The target is the plasmid stabilization protein ParE from Rhodobacterales: MKPWRLTPRAQDSLIDIALWTLDTFGPVQAELYEEELVARCTAAAEGRASTQDCALLLDDGAATGLRFTRAGEHFAVFLETEAEVIFVDFLHARTDLPARIAALRALRG

The starting design is a 63-residue minibinder: MRRRRSRRRRRRRRRIFRRLKKRYREDLREAFERNSEGGFNTMPPEEYFRIFKKFLRAMLAVQ

Predicted structure:
Amino acid sequence: MKPWRLTPRAQDSLIDIALWTLDTFGPVQAELYEEELVARCTAAAEGRASTQDCALLLDDGAATGLRFTRAGEHFAVFLETEAEVIFVDFLHARTDLPARIAALRALRG
Amino acid sequence: MRRRRSRRRRRRRRRIFRRLKKRYREDLREAFERNSEGGFNTMPPEEYFRIFKKFLRAMLAVQ
């Protein structure tokens, strides 16, 4: 079983999602949604989730080193090393994914 | 209750909620730091949800 962790950006995104969900749908739905997000991250790290290459989201198909899996209404974006899975962001599925993925690729530099 | 008291209560509640959201961010950052020696996967999902549920309880108590 591979360990997984969050970058500071992913931590902030997860917190922002929890606060937004609480404000929009109330505490019961916020709890259920947070449980779903964490469960999907765990499944991806354990190799039990369907994952895809983020290059598929780019217009030019250029390599990114990033993969994604769907977690609720978000895409959990991560990279994988021999030792661990590192989640770098959670992007709403209806956002401008090509632009967001290009920005994440640039930040990895 | 009268509208005036409702506005004062709502304003006080907004201030408290802002402080609680800040504390929630701090609590999670501290938890990540405690677990980062072994990575995030060493923080049990129960600990993450304990922090989240503590925050939800505090928010509800301020209604």
């Amino acid at each position: 079983m591979k360990p997984w962790r969050l970058t500071p950006r992913a931590q902030d995104s997860l917190i922002d999602i929890a606060l937004w969900t609480l404000d929009t749908f109330g505490p019961v739905q916020a709890e259920l949604y947070e449980e779903e997000l964490v469960a999907r991250c765990t499944a991806a790290a354990e190799g039990r989730a369907s994952t895809q290459d983020c290059a598929l989201l780019l217009d030019d198909g250029a390599a990114t080193g990033l993969r994604f899996t769907r977690a609720g209404e978000h895409f959990a974006v991560f990279l994988e090393t021999e030792a661990e899975v590192i989640f770098v962001d959670f992007l709403h599925a209806r956002t401008d994914l090509p632009a967001r993925i290009a920005a994440l690729r640039a930040l990895r530099g | 209750m009268r509208r005036r008291r409702s506005r004062r209560r709502r304003r006080r509640r907004r201030r408290i909620f802002r402080r609680l959201k800040k504390r929630y961010r701090e609590d999670l950052r501290e938890a990540f730091e405690r677990n980062s020696e072994g990575g995030f996967n060493t923080m049990p999902p129960e600990e993450y949800f304990r922090i989240f549920k503590k925050f939800l309880r505090a928010m509800l108590a301020v209604q």

The site on ParE is mostly helical, with hydrophobic residues such as I15, A18, L19, L22 and V38 among the acidic D16, D23, E31, E34 and E35. Alongside lies a strand carrying W4, R5 and L6. The binder has two helices joined by a loop, and at first it cannot be placed on the target with confidence.

All structures and binding effects here come from computation, not experiment. Each mutant is built from, and compared with, the best binder so far, called the reference.

## Mutant 1: N41M

N41M, in the binder's loop, leaves predicted affinity about the same. A polar amide gives way to a hydrophobic side chain, but neither version docks reliably.

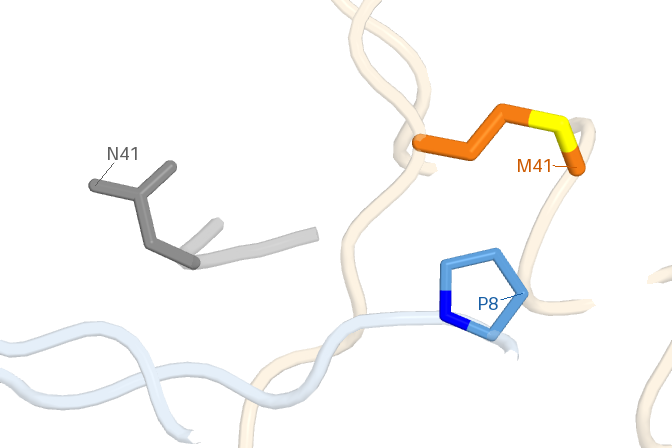
N41M near target P8, with the old binder overlaid on the new pose, the old side chain in gray, the new one in orange and the target in blue. The close-ups each come from a single predicted structure, whose polar contacts are dashed; a bond that most other predictions lack is treated as absent in the text.

## Mutant 2: L56F

L56F, in the second helix, is neither favored nor disfavored by the calculation. The pose stays uncertain, so the added ring has no dependable contacts to interpret.

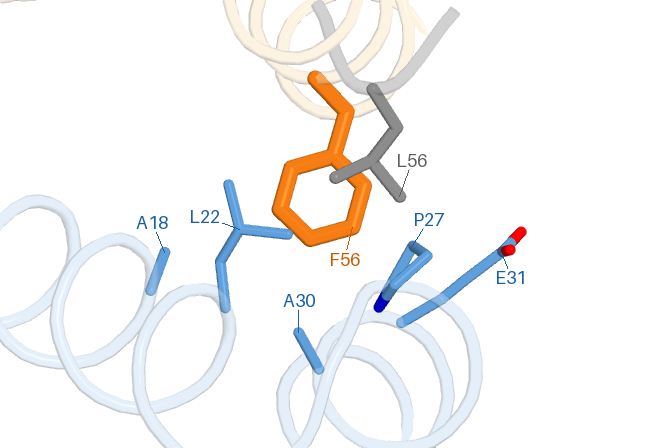
L56F with target A18, L22, P27, A30 and E31.

## Mutant 3: F32Y

With F32Y in the first helix, predicted affinity barely moves. Adding a hydroxyl to the ring does not settle where the binder sits.

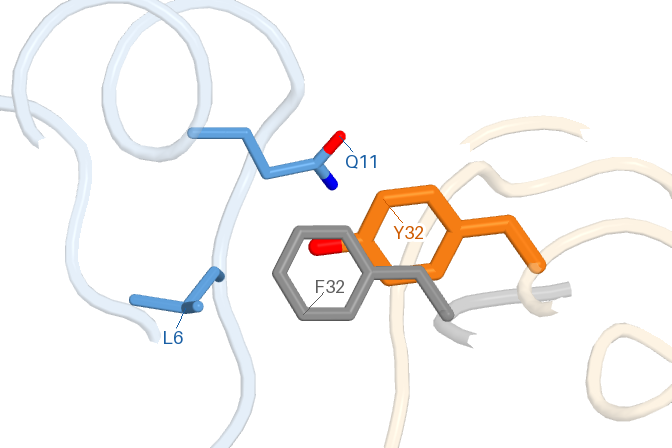
F32Y with target L6 and Q11.

## Mutant 4: Y48W

Y48W is expected to have little effect on affinity. The second helix gains a larger aromatic group, yet the binding mode remains unresolved.

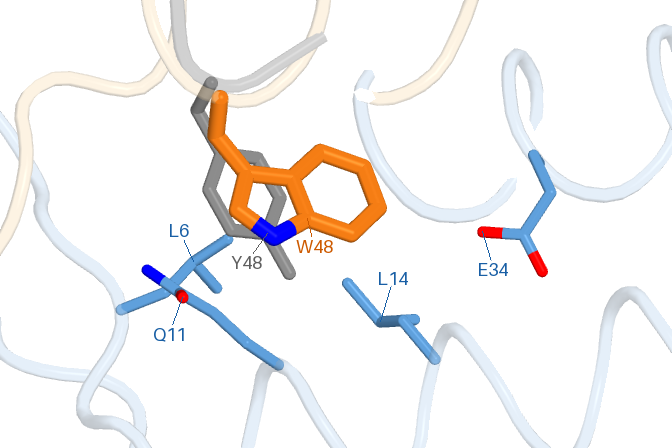
Y48W with target L6, Q11, L14 and E34, the old binder overlaid on the new pose.

## Mutant 5: F52H

The calculation is indifferent to F52H, also in the second helix. The smaller, more polar ring yields no convincing placement either.

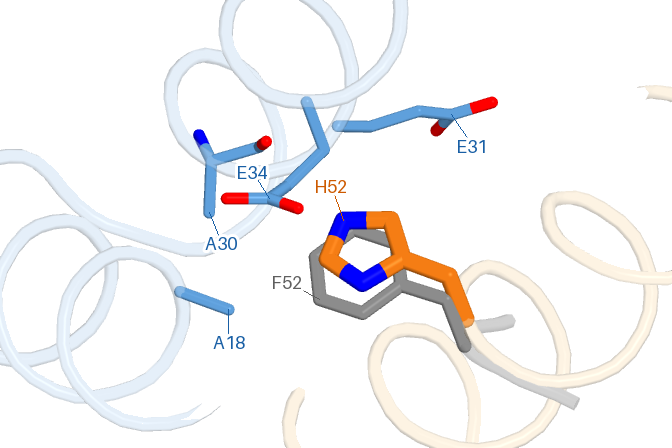
F52H with target A18, A30, E31 and E34.

## Mutant 6: L60W

L60W, near the end of the second helix, leaves predicted affinity essentially unchanged. The tryptophan rests against target P27, a common pairing of rings, but brings no clear gain. The starting design is still the reference.

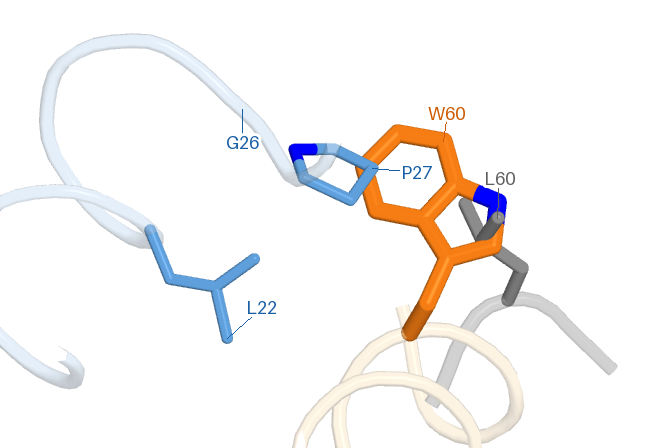
L60W with target L22, G26 and P27.

## Mutant 7: R29K

Predicted affinity increases with R29K, in the first helix. The binder now has a defined pose, with K29 forming a salt bridge to target D12 and leaning on target I15. Arginine is also positive, so these contacts do not explain the preference for lysine. This mutant becomes the reference.

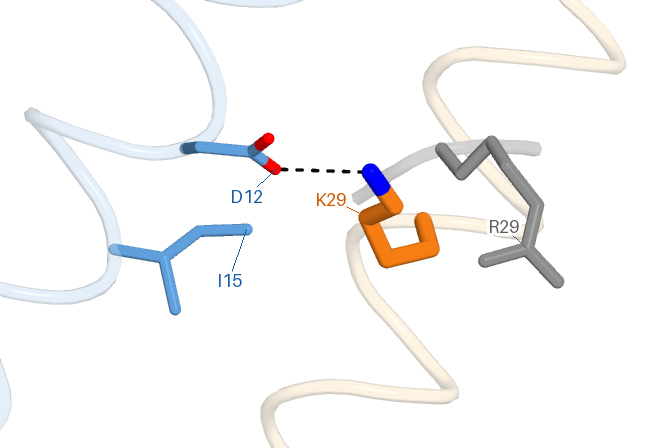
R29K with target D12 and I15.

## Mutant 8: K29R/F40L/F49V/F52L

K29R/F40L/F49V/F52L is about level with the reference in predicted affinity. Restoring arginine loses the contacts with target D12 and I15. In the loop, F40 lay against target R5, T7 and I86, whereas leucine only grazes E84. On the second helix, V49 keeps target V38 but loses E34 and E35, and L52 keeps target E34 but loses A18, A30 and E31.

New packing of binder Y24 on target I15, and binder L56 on target A30, may offset these losses. The mutations are not kept.

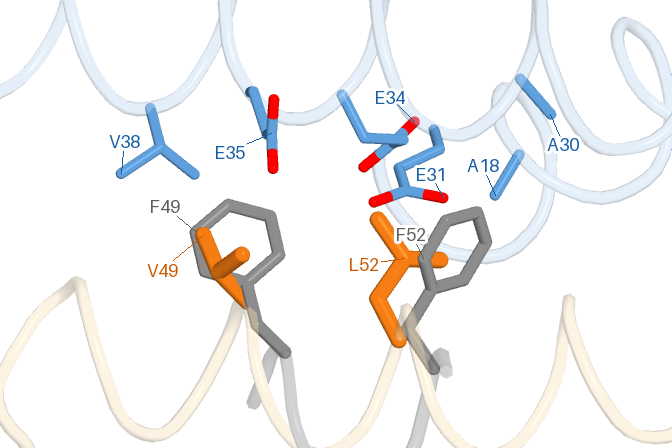
F52L and F49V with target A18, A30, E31, E34, E35 and V38.

## Mutant 9: R25Y

R25Y, in the first helix, is disfavored by the calculation. Arginine lay against target I15 and paired with target D16, while the mutant cannot be placed reliably. Losing the charge is a plausible cause, and the reference stands.

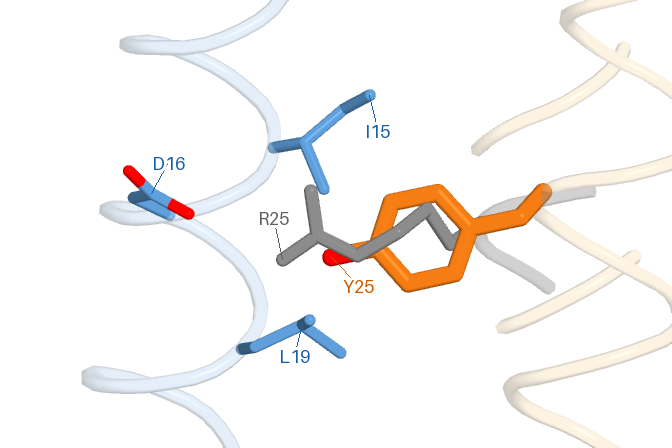
R25Y with target I15, D16 and L19.

## Mutant 10: K21T

With K21T, one helical turn earlier, predicted affinity decreases. Lysine reached across target L19 to a salt bridge with D23. Short, neutral threonine probably cannot do the same, and the pose becomes uncertain. K21 stays.

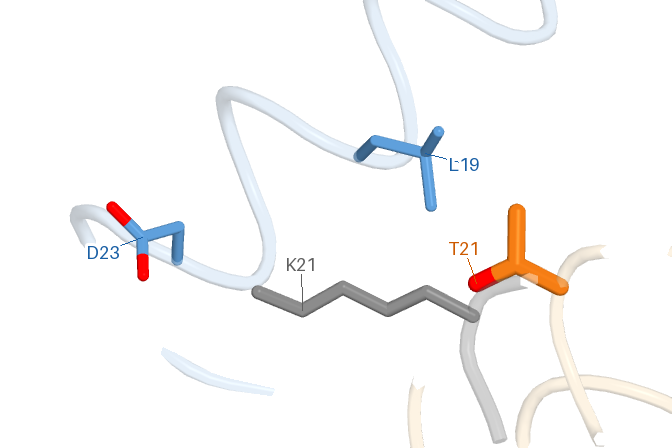
K21T with target L19 and D23.

## Mutant 11: P45G

P45G, at the start of the second helix, is expected to enhance affinity greatly. Proline only brushed target V38, whereas glycine makes a backbone-to-backbone hydrogen bond with target W4. Glycine has the amide hydrogen and flexibility that proline lacks, either of which may help it meet the strand.

Binder F32 also gains packing on target T7 and P8, and binder N35 a backbone hydrogen bond to target R5. Some contacts disappear, including the bridge from binder K29 to target D12, which thus seems dispensable. The reference is now R29K/P45G.

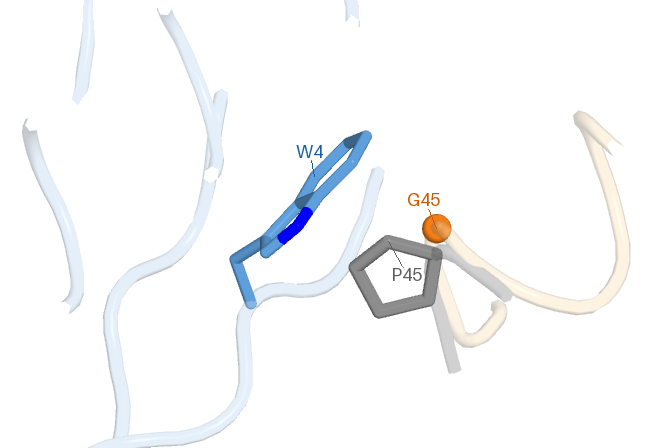
P45G with target W4, the old binder overlaid on the new pose.

## Mutant 12: K21P/R25K/F49Y/L56W

The calculation disfavors K21P/R25K/F49Y/L56W. P21 still touches target L19 but loses the bridge to D23, while K25 preserves arginine's contacts. Y49 trades packing on target E34 for a hydrogen bond to E35. W56 spreads beyond leucine's target partners, P27 and E31, to A18, L22 and A30, and hydrogen bonds to the P27 backbone.

Binder Y48, F52 and F55 all give up some contact. A proline that removes a charge and may strain the helix is a reasonable suspect, though its effect is not isolated. The set is dropped.

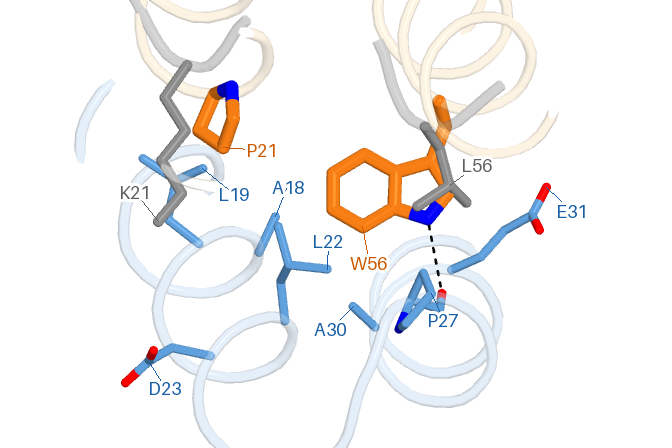
L56W and K21P with target A18, L19, L22, D23, P27, A30 and E31.

## Mutant 13: R9E/L28V/F52L/L56F

Predicted affinity increases for R9E/L28V/F52L/L56F. In the first helix, position 9 makes no lasting target contact either way, and V28 adds target Q11 to the existing contact with I15. L52 withdraws from target A18 and E31, keeping E34, while F56 adds target A18 and A30. Binder Y24 also reaches A18, although binder N35 and Y48 lose hydrogen bonds to target R5 and L14, respectively.

The ring at 56 may fill space vacated at 52, but no single mutation can take the credit. All four enter the reference.

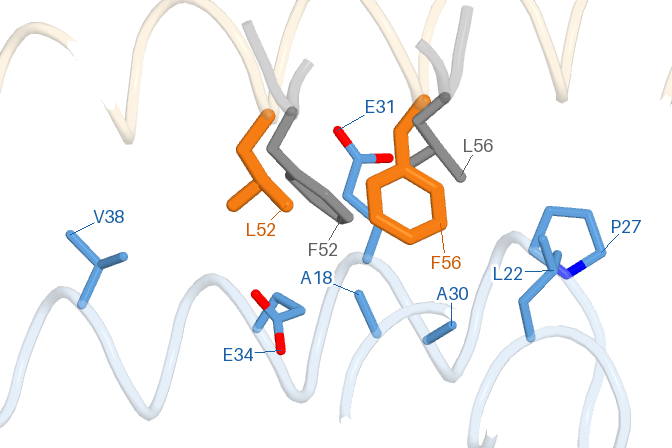
L56F and F52L with target A18, L22, P27, A30, E31, E34 and V38.

## Mutant 14: R25E/P44S/F56N/L60Y

R25E/P44S/F56N/L60Y is expected to reduce affinity sharply. No reliable pose remains, so explanations rest on the old contacts. Glutamate at 25 would likely repel target D16, and asparagine is a poor substitute for a ring covering target A18, P27, A30 and E31. Binder P44 and L60 had touched target R5 and P27, respectively, so those mutations may matter too. None is kept.

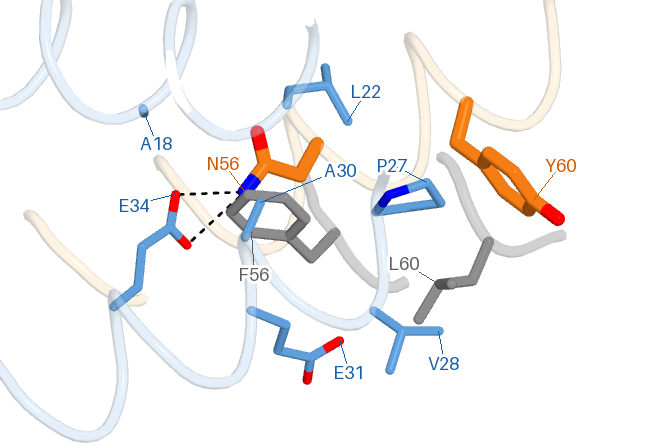
F56N and L60Y with target A18, L22, P27, V28, A30, E31 and E34.

## Mutant 15: R25Y/T42E/F56V/M59F

For R25Y/T42E/F56V/M59F, predicted affinity decreases steeply. Y25 exchanges the salt bridge with target D16 for a hydrogen bond to D12. In the loop, E42 keeps the backbone hydrogen bond to target R5 but loses threonine's additional one. V56 leaves the ring's patch and touches only target L22, which position 59 contacts before and after.

The pose shifts: binder R13 replaces K21 at target D23, binder Y48 gains target Q11, and binder Y24 leaves target A18 and L19. The penalty may be shared among these changes, and the reference holds.

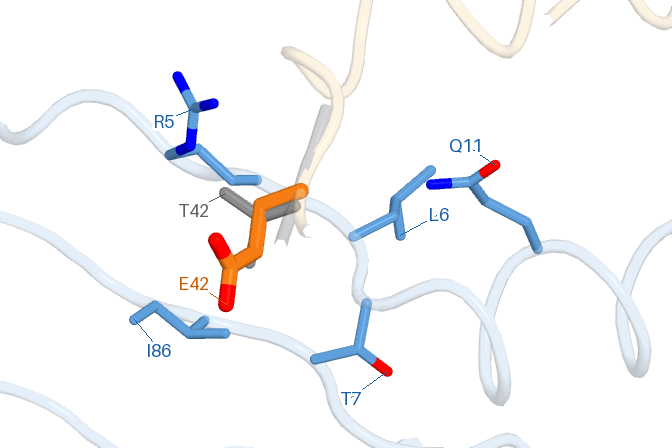
T42E with target R5, L6, T7, Q11 and I86.

## Mutant 16: V28K

V28K is strongly disfavored by the calculation. Lysine retains valine's packing on target Q11 and I15 and even adds a backbone hydrogen bond to Q11, but binder Y24 loses target A18 and L19. A long, charged side chain may disturb this hydrophobic cluster, though the contacts hardly explain so large an effect. V28 stays.

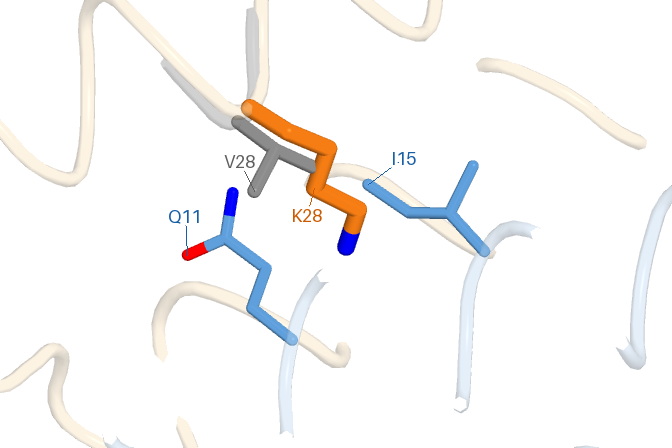
V28K with target Q11 and I15.

## What ParE wants from a binder

The best design is mutant 13, which carries R9E/L28V/R29K/P45G/F52L/L56F and has a confident pose and far higher predicted affinity than the start: MRRRRSRRERRRRRRIFRRLKKRYREDVKEAFERNSEGGFNTMPGEEYFRILKKFFRAMLAVQ

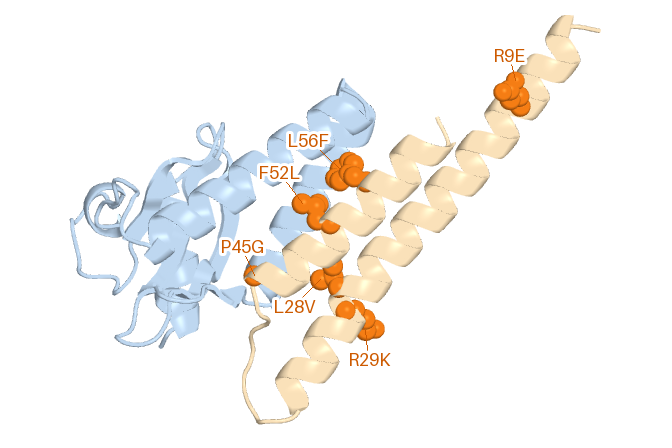
The final complex, with ParE in pale blue, the binder in pale orange and side chains that differ from the start as orange spheres.

On the binder's first helix, the predictions favor long, positive side chains at K21 and R25, which lie over target L19 and I15 and pair with D23 and D16. Binder Y24, a compact V28 and F32 supply the neighboring packing.

Around the loop, they favor backbone access to the target strand. Binder T42, M43 and G45 hydrogen bond to target R5, L6 and W4, respectively, and glycine at 45 gives the largest predicted gain of any single mutation.

On the second helix, the favored design places aromatic Y48 and F49 against target V38, and pairs K53 with target E31 and E35. Binder F55, F56, M59 and L60 cover the hydrophobic patch around target A18, L22 and P27. These roles rest mainly on modelled contacts and combined mutations.

The predictions argue against threonine at 21, tyrosine at 25, lysine at 28 and proline at 45. Less directly, they also discourage proline at 21, a negative charge at 25, and a small or polar residue at 56.